# Design review: an antibody Fv against ferrous iron transport protein A

The target was ferrous iron transport protein A from an Acidobacteriota bacterium.

Target sequence: MTGEPGVSLTELRTGDKARLVSMNPEVELRLFGFGLFPGIEIELLQRFPSYIIRCERTEVALETSVASQVRVTVVR

Starting Fv, numbered sequentially along each chain: VH: QVQLVESGGGVVQPGRSLRLSCAASGFTLSDYIMHWVRQAPGKGLEWVAVMNEDGDRTDYVDSVKGRFTISRDNSKNTLYLQMNRLRAEDTAVYYCARLIIKTITFDDSYVYISIDVWGQGTTVTVSS VL: DIQMTQSPSSLSASVGDRVTITCRASQGIYKFLGWYQQKPGKAPKRLIYAADRLASGVPSRFSGSGSGTEFTLTISSVQPEDFVTYYCLQNLELPYTFGGGTKVEIK

Predicted starting complex, target first:
């Protein structure tokens, strides 16, 4: 039996690349304004003090509570 | 205007305890991530400990884990470092330092992280 | 842990010289590098953040460059007050780690 698709963003290690799968509607609306939506590939730059993700020339810092609501699949 | 002032250093014997204080002025301490950094005599800088804004995430350099505790009193706008079971190798000047995180949006979005403010330091000497 | 190798450990220069100090990280740290100046008996002072951004109030003769694993602090024309010690700091991940320092001495 498959669980929730992907893993939480907070489970990534620094340097991991991952593809956005899903997130809560409020978080999705916020990230959509940065051009970040399901299907987009991101790189995790930093876990502390915030989760910093990057897609091309866009970097976003997410507090843990928000980052935990973002589902991703790891891309090698 | 923004200032950090450490105090509580001194000369103590090995195995004893000290509590360092770092009084912040010109800003609210609990709005920032705070660090302790030390410098042994004639040596370079070594990161010691961190506490996040909420106070629920802390971390320490391995050599002090289990002996040192970072804490904060928001009503006094003061950060602390409780140092137990002190060793000769803990002898250093101890600085508190403030970390900032800024997001700058111009055309693209970039996140910047930096230690921007240091206190003057307080000296701890652990000697028989 | 990320090791920062700073070179040279010391150098001699005359006022007006161009001075270059290098830090190398044991793994990629993107842009998460700062440069700090420390006068004897004083706390460090921020010069550069995010590898290449000049801190407020720092003279424009200071500049930073690099990304990934190799980073450089340049003083385009060293002044009498610049004959002090410099450190790099990686702040990608804990424990934060400093380079060993570079003492800039008057020739």
């Amino acid at each position: 039996m498959t669980g929730e698709p992907g893993v939480s963003l907070t489970e990534l290690r620094t340097g991991d690349k991952a593809r956005l799968v899903s997130m809560n509607p409020e978080v999705e609306l916020r990230l959509f304004g940065f051009g970040l939506f399901p299907g987009i590939e991101i790189e995790l730059l930093q876990r502390f003090p915030s989760y910093i993700i990057r897609c091309e020339r866009t970097e976003v810092a997410l507090e843990t509570s928000v980052a935990s609501q973002v589902r991703v699949t790891v891309v090698r | 205007q923004v200032q950090l002032v450490e105090s509580g250093g001194g000369v103590v014997q090995p195995g004893r305890s000290l509590r360092l204080s770092c009084a912040a002025s010109g800003f609210t301490l609990s709005d920032y991530i705070m660090h302790w950094v030390r410098q042994a005599p004639g040596k370079g800088l070594e990161w010691v400990a961190v506490m996040n804004e909420d106070g629920d995430r802390t971390d320490y350099v391995d050599s002090v884990k289990g002996r040192f505790t970072i804490s904060r009193d928001n009503s006094k706008n003061t950060l602390y470092l409780q140092m137990n079971r002190l060793r000769a190798e803990d002898t250093a000047v101890y600085y508190c330092a403030r970390l900032i995180i800024k997001t700058i949006t111009f055309d693209d979005s970039y996140v910047y992280i930096s230690i921007d403010v240091w206190g003057q330091g307080t000296t701890v000497t652990v000697s028989s | 842990d990320i090791q920062m190798t700073q070179s040279p450990s010391s150098l001699s220069a005359s006022v007006g010289d161009r001075v270059t100090i290098t830090c190398r990280a044991s793994q990629g740290i993107y842009k998460f590098l700062g440069w700090y100046q420390q006068k004897p008996g004083k706390a460090p002072k921020r010069l550069i953040y995010a590898a290449d951004r000049l801190a407020s109030g720092v003279p424009s003769r200071f500049s930073g460059s690099g990304s990934g694993t190799e980073f450089t602090l340049t003083i385009s024309s060293v002044q009498p007050e610049d004959f002090v010690t410099y450190y790099c700091l990686q702040n990608l991940e804990l424990p934060y780690t400093f380079g060993g320092g570079t003492k800039v001495e008057i020739k």

Nothing was measured at the bench; all structures and effects on binding were predicted by a model.

## Round 1: heavy-chain D108Y/S109K

In CDR-H3, D108 rested against target R57, while S109 touched target T58 and hydrogen-bonded to the backbone of R57 and E59. The variant's predicted affinity was lower than that of the starting design, which remained the current lead. Y108 found no stable partner, and K109 kept only the T58 contact and backbone pairing with E59, suggesting a looser hold on this target strand.

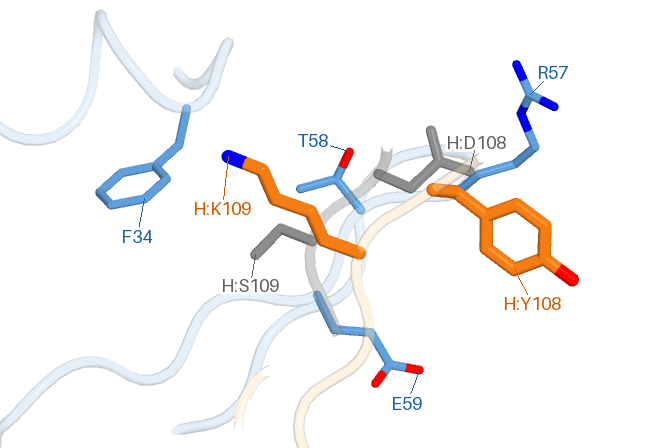
Heavy-chain D108Y/S109K with target F34, R57, T58 and E59; old side chains are gray, new ones orange and target residues blue. Only one of the repeated predictions is pictured each time, with dashes for its possible hydrogen bonds; the discussion ignores those that don't recur across predictions.

## Round 2: heavy-chain Y110D, light-chain Y30T/Y96R

Heavy-chain Y110 grazed target E59, and light-chain Y96 grazed target F48 and P49. Light-chain Y30 lay against target E43 and L45, hydrogen-bonding to E43. Modelled binding weakened sharply relative to the current lead. No reliable pose emerged, so the cause was unclear, though arginine may have suited the nonpolar F48 and P49 poorly.

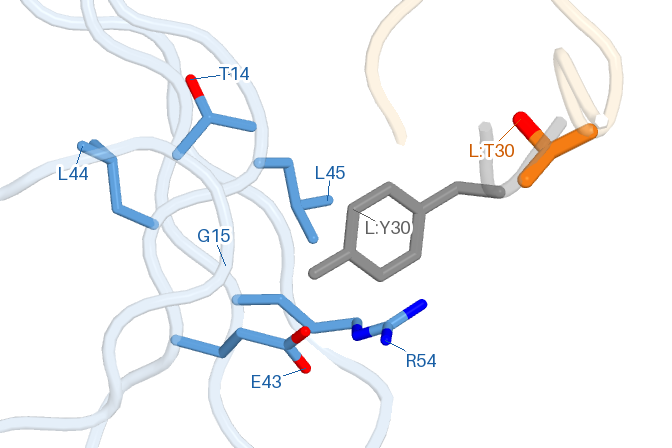
Light-chain Y30T with target T14, G15, E43, L44, L45 and R54.

## Round 3: heavy-chain S109K, light-chain Y30K/L94F

Heavy-chain S109 paired with the target backbone, light-chain Y30 covered target E43 and L45, and light-chain L94 met target F48. The prediction classed this mutant as strongly affinity-reducing. It could not be placed with confidence, and no single mutation could be blamed.

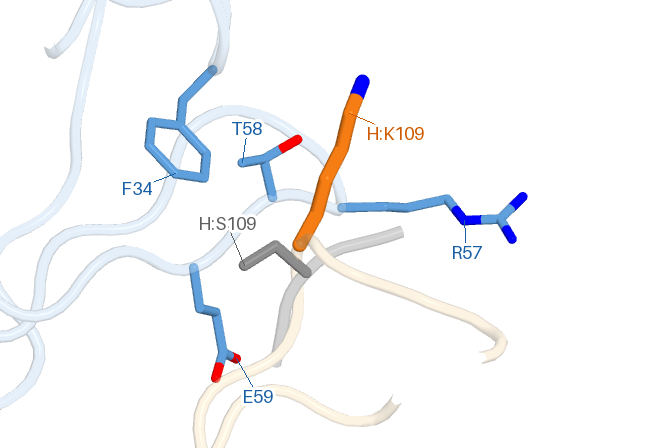
Heavy-chain S109K with target F34, R57, T58 and E59.

## Round 4: heavy-chain Y110K

Y110, in CDR-H3, only brushed target E59. The variant's computed affinity was higher, and it became the current lead. K110 lay along E59 and hydrogen-bonded to the backbone of target R57. A flexible, positive side chain probably suited this spot beside a carboxylate better than a rigid ring did.

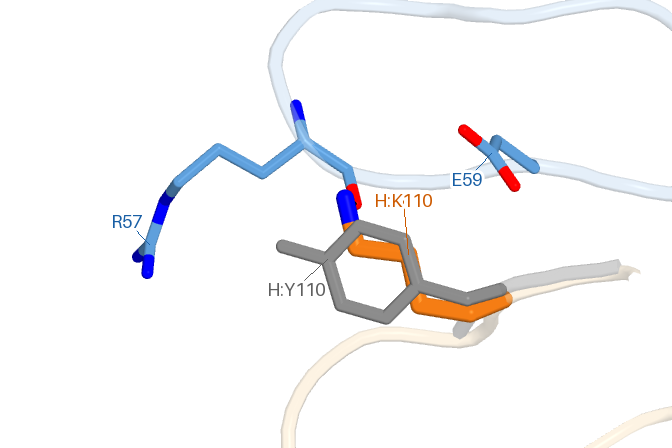
Heavy-chain Y110K with target R57 and E59.

## Round 5: heavy-chain D107E, light-chain K31H

Neither residue held a stable contact in the current lead, although light-chain K31 had originally formed a salt bridge with target E59. Binding was predicted to weaken, and the pair was dropped. H31 hydrogen-bonded to E59 and E107 stayed free. Meanwhile, heavy-chain S109 lost its packing against target F34, and heavy-chain K110 its bond to target R57. Those indirect losses may have outweighed the gain.

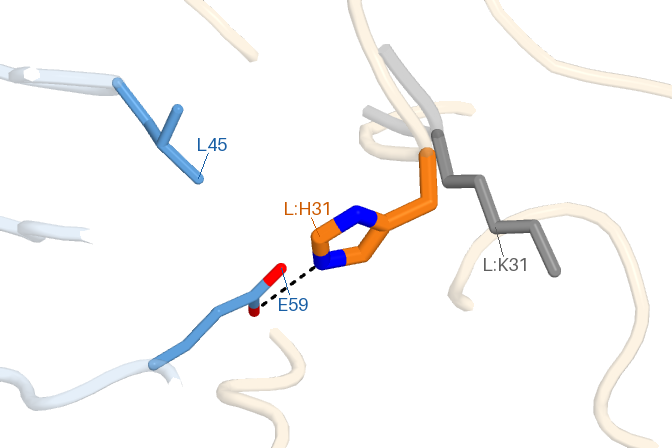
Light-chain K31H with target L45 and E59.

## Round 6: heavy-chain I33R/I113Y

I33 in CDR-H1 and I113 in CDR-H3 both pressed on target P49, with I113 also reaching target I52. The model classed the pair as strongly affinity-reducing and gave no dependable pose. Added charge and bulk plausibly disrupted the nonpolar fit around P49.

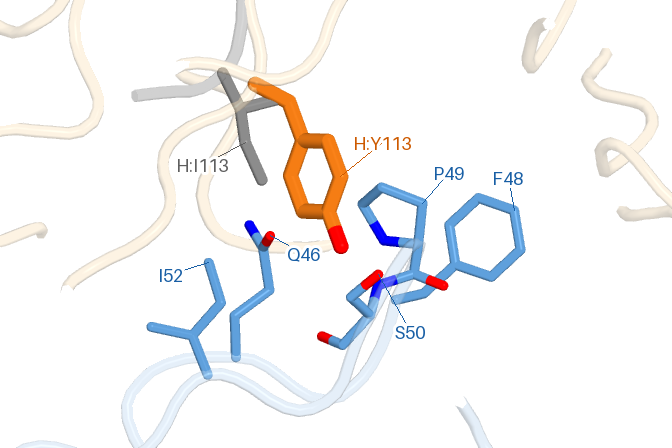
Heavy-chain I113Y, overlaid on the earlier design's pose, with target Q46, F48, P49, S50 and I52.

## Round 7: heavy-chain K110Q, light-chain L92N

Heavy-chain K110 engaged target R57 and E59, while light-chain L92 touched target T14 and bonded through its backbone to Q46. Predicted affinity was about the same, so the current lead stood. Q110 preserved the bond to the R57 backbone, hinting that a positive charge was dispensable. N92 only skimmed the target, and light-chain Y30 switched its hydrogen bonding from target E43 to R54 and E59.

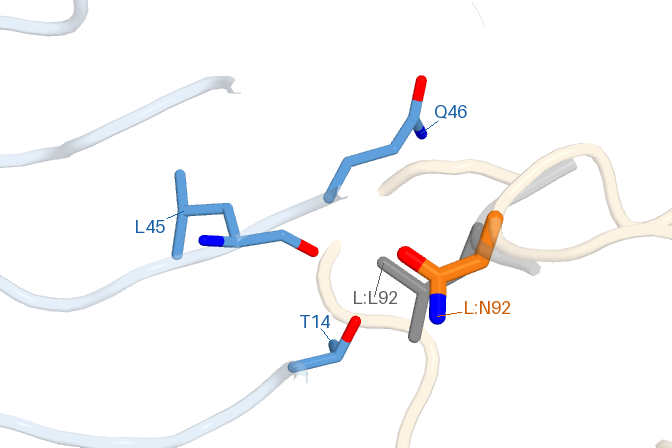
Light-chain L92N with target T14, L45 and Q46.

## Round 8: heavy-chain V111L

V111, in CDR-H3, nestled among target I52, E59, V60 and A61, its backbone bonded to E59. Computed binding fell far below that of the current lead. L111 retained only V60 and A61, and the pose shifted, pulling heavy-chain L99 off target P49 and breaking the backbone pairing of heavy-chain S109 with target E59. The site apparently had no room for a longer, differently branched side chain.

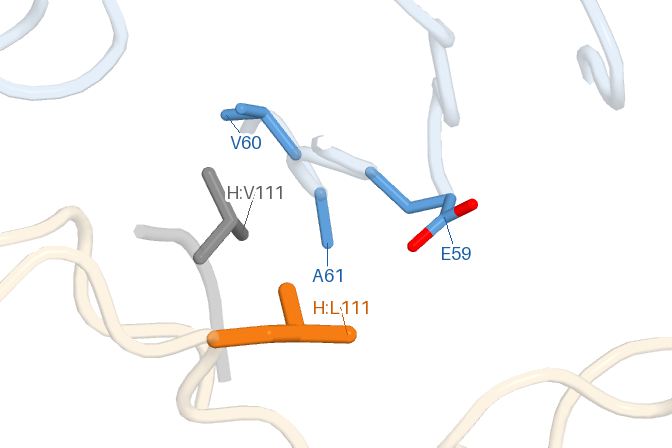
Heavy-chain V111L, with the earlier binder overlaid on the variant's pose, beside target E59, V60 and A61.

## Round 9: heavy-chain T58I/D108Y

Heavy-chain T58, in CDR-H2, had no lasting contact, while D108 now formed a salt bridge with target R57. The mutant was predicted to be affinity-enhancing and became the current lead. I58 stayed off the target, and Y108 lay against R57 and hydrogen-bonded to it. Heavy-chain K110 gained a salt bridge to target E59, and heavy-chain R57 a bond to the backbone of target R47. Tyrosine often packs well with arginine, but Y108 had made no such contact in round 1, so any benefit probably depended on its neighbours. A contribution from I58 could not be excluded.

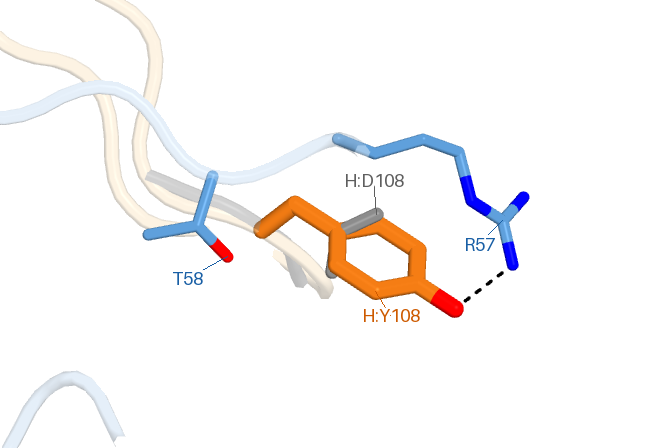
Heavy-chain D108Y with target R57 and T58.

## Round 10: heavy-chain S109K

S109 touched target F34 and bonded to the backbone of target E59 through both its main chain and its hydroxyl. The variant's modelled affinity was lower than the current lead's. K109 kept only the main-chain pairing, suggesting that serine's small size and hydroxyl mattered in this setting.

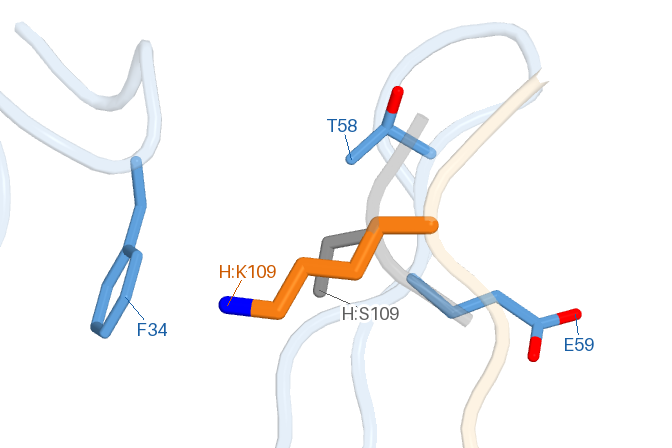
Heavy-chain S109K with target F34, T58 and E59.

## Round 11: heavy-chain V50G, light-chain Y30F

Heavy-chain V50 supported target F48, and light-chain Y30 hydrogen-bonded to target E43. Predicted binding weakened greatly relative to the current lead. G50 lost touch with F48, while F30 still covered target E43 and L45 but lacked the hydrogen bond. Either a gap beside F48 or the missing hydroxyl could have been responsible.

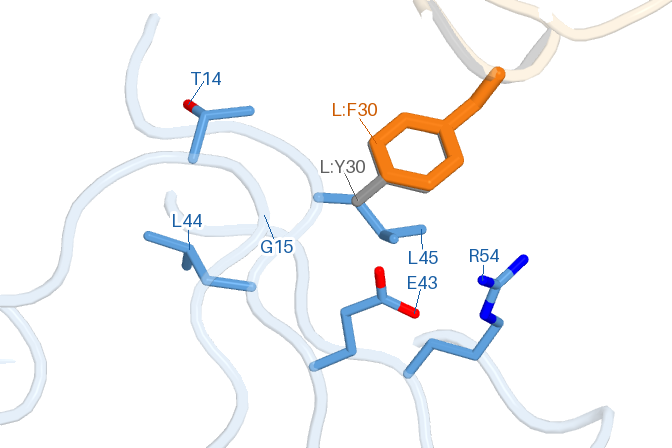
Light-chain Y30F with target T14, G15, E43, L44, L45 and R54.

## Round 12: heavy-chain I33T, light-chain K31H/L92N

Heavy-chain I33 contacted target F48 and P49, light-chain K31 had no steady partner, and light-chain L92 met target T14 and Q46. The model classed the combination as affinity-enhancing, making it the current lead.

T33 kept the same contacts, and heavy-chain N52 joined it against F48. H31 hydrogen-bonded to target E59 and N92 to the backbone of target L45, while heavy-chain K110 lost its bonds to target R57 and E59. The new polar contacts and fuller enclosure of F48 may have worked together. K31H and L92N had each appeared earlier in variants that brought no gain, and no mutation here was tested alone.

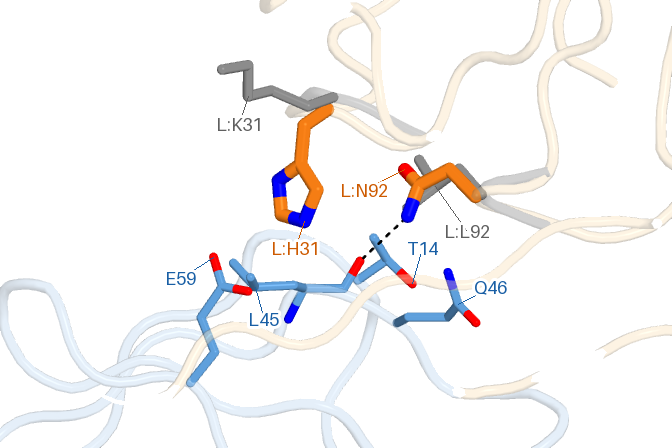
Light-chain K31H/L92N with target T14, L45, Q46 and E59.

## Round 13: heavy-chain E53D

E53, in CDR-H2, made no persistent target contact. Expected affinity was about the same, and the current lead was kept. D53 was equally unengaged, which probably made shortening the acid immaterial.

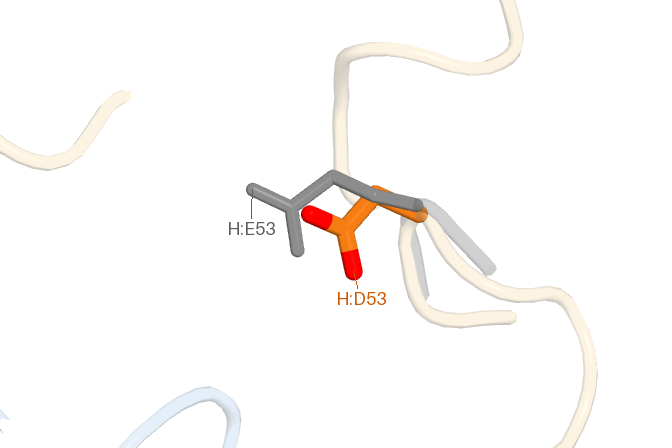
Heavy-chain E53D, with no target residue near enough to draw.

## Round 14: heavy-chain D107E/S109K, light-chain N91D

Heavy-chain D107 was free, heavy-chain S109 bonded to target E59, and the backbone of light-chain N91 bonded to target Q46. Computed binding was essentially unchanged, so the current lead stayed. E107 remained free, and D91 preserved the backbone bond. K109 traded the hydroxyl's bond for contact with target T58, and light-chain H31 lost its bond to E59. Serine no longer touched target F34 in this lead, so replacing it may have cost less than in round 10.

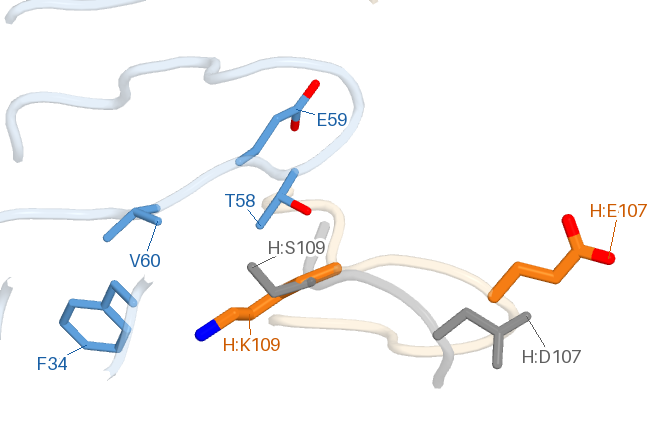
Heavy-chain D107E/S109K with target F34, T58, E59 and V60.

## Round 15: heavy-chain F106G/S109K/I113L

Within CDR-H3, F106 had no stable partner, S109 bonded to target E59, and I113 now only grazed target Q46 and P49. The mutant was predicted to be roughly affinity-neutral and was not adopted. G106 stayed clear, K109 touched target T58 and paired with the backbone of R57 and E59, and L113 settled against Q46 and P49. These gains may have offset the lost hydroxyl.

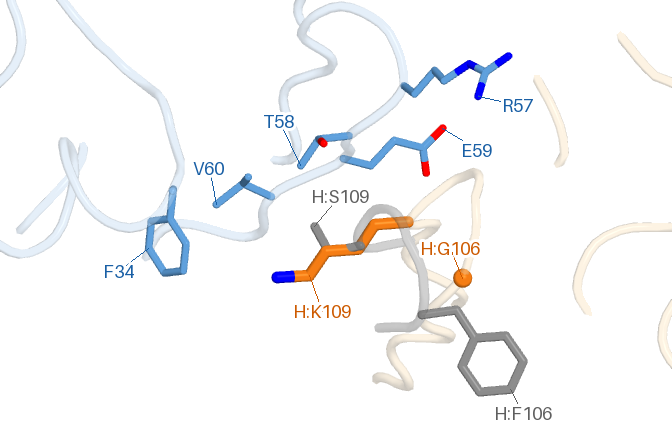
Heavy-chain F106G/S109K with target F34, R57, T58, E59 and V60.

## Round 16: heavy-chain D107E

D107, in CDR-H3, had no lasting hold on the target. The variant's predicted affinity about matched that of the current lead, which was retained. E107 also made no steady contact, suggesting that the loss in round 5 involved light-chain K31H in that earlier background.

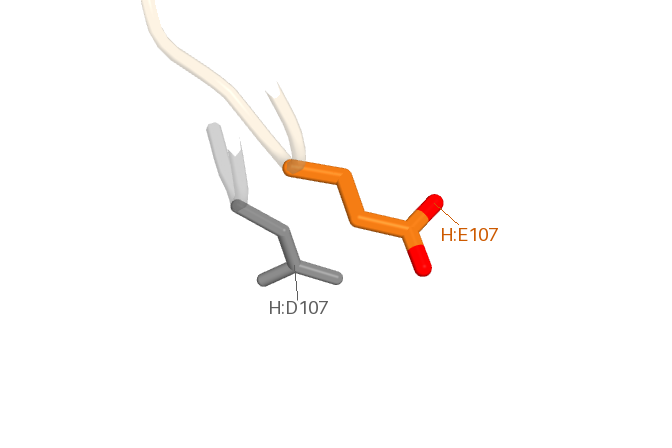
Heavy-chain D107E, with no target residue near enough to draw.

## Heavy-chain I33T/T58I/D108Y/Y110K, light-chain K31H/L92N

The best design came from round 12 and included the mutations from rounds 4 and 9. It was predicted to bind far better than the start, with a confidently modelled interface.

Final sequence: VH: QVQLVESGGGVVQPGRSLRLSCAASGFTLSDYTMHWVRQAPGKGLEWVAVMNEDGDRIDYVDSVKGRFTISRDNSKNTLYLQMNRLRAEDTAVYYCARLIIKTITFDYSKVYISIDVWGQGTTVTVSS VL: DIQMTQSPSSLSASVGDRVTITCRASQGIYHFLGWYQQKPGKAPKRLIYAADRLASGVPSRFSGSGSGTEFTLTISSVQPEDFVTYYCLQNNELPYTFGGGTKVEIK

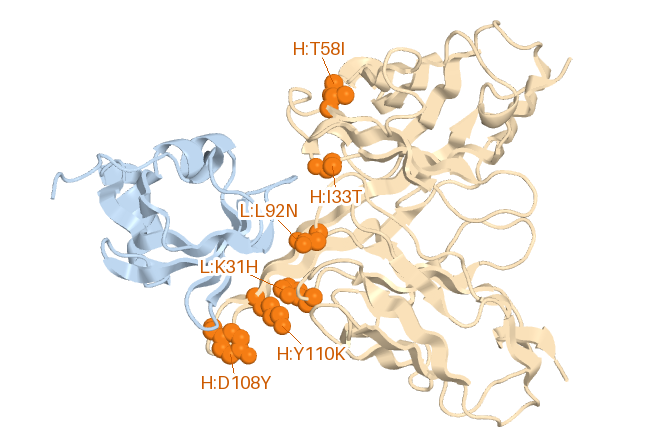
The final complex, with the target pale blue, the binder pale orange and side chains that differ from the start as orange spheres.

The predictions favored a close, largely nonpolar fit around target F48 and P49, supplied by heavy-chain T33, V50, N52, L99 and I101 and light-chain L94, with heavy-chain R57 adding hydrogen bonds. Along target R57 to A61, they favored heavy-chain backbone pairing at 109, most safely with serine, and a compact valine at 111. A long polar side chain suited heavy-chain 110, and tyrosine suited 108 alongside S109 and K110.

On the light chain, the favored design placed aromatic Y30 and F32 over target L45, with hydrogen bonds from Y30, H31, N91 and N92 to target E43, E59, Q46 and L45, respectively.

The predictions argued most directly against enlarging heavy-chain V111. They also disfavored combinations that replaced light-chain Y30, stripped heavy-chain V50 or brought charge and bulk to target P49. Swapping one acid for another at heavy-chain 53 or 107 offered no predicted gain.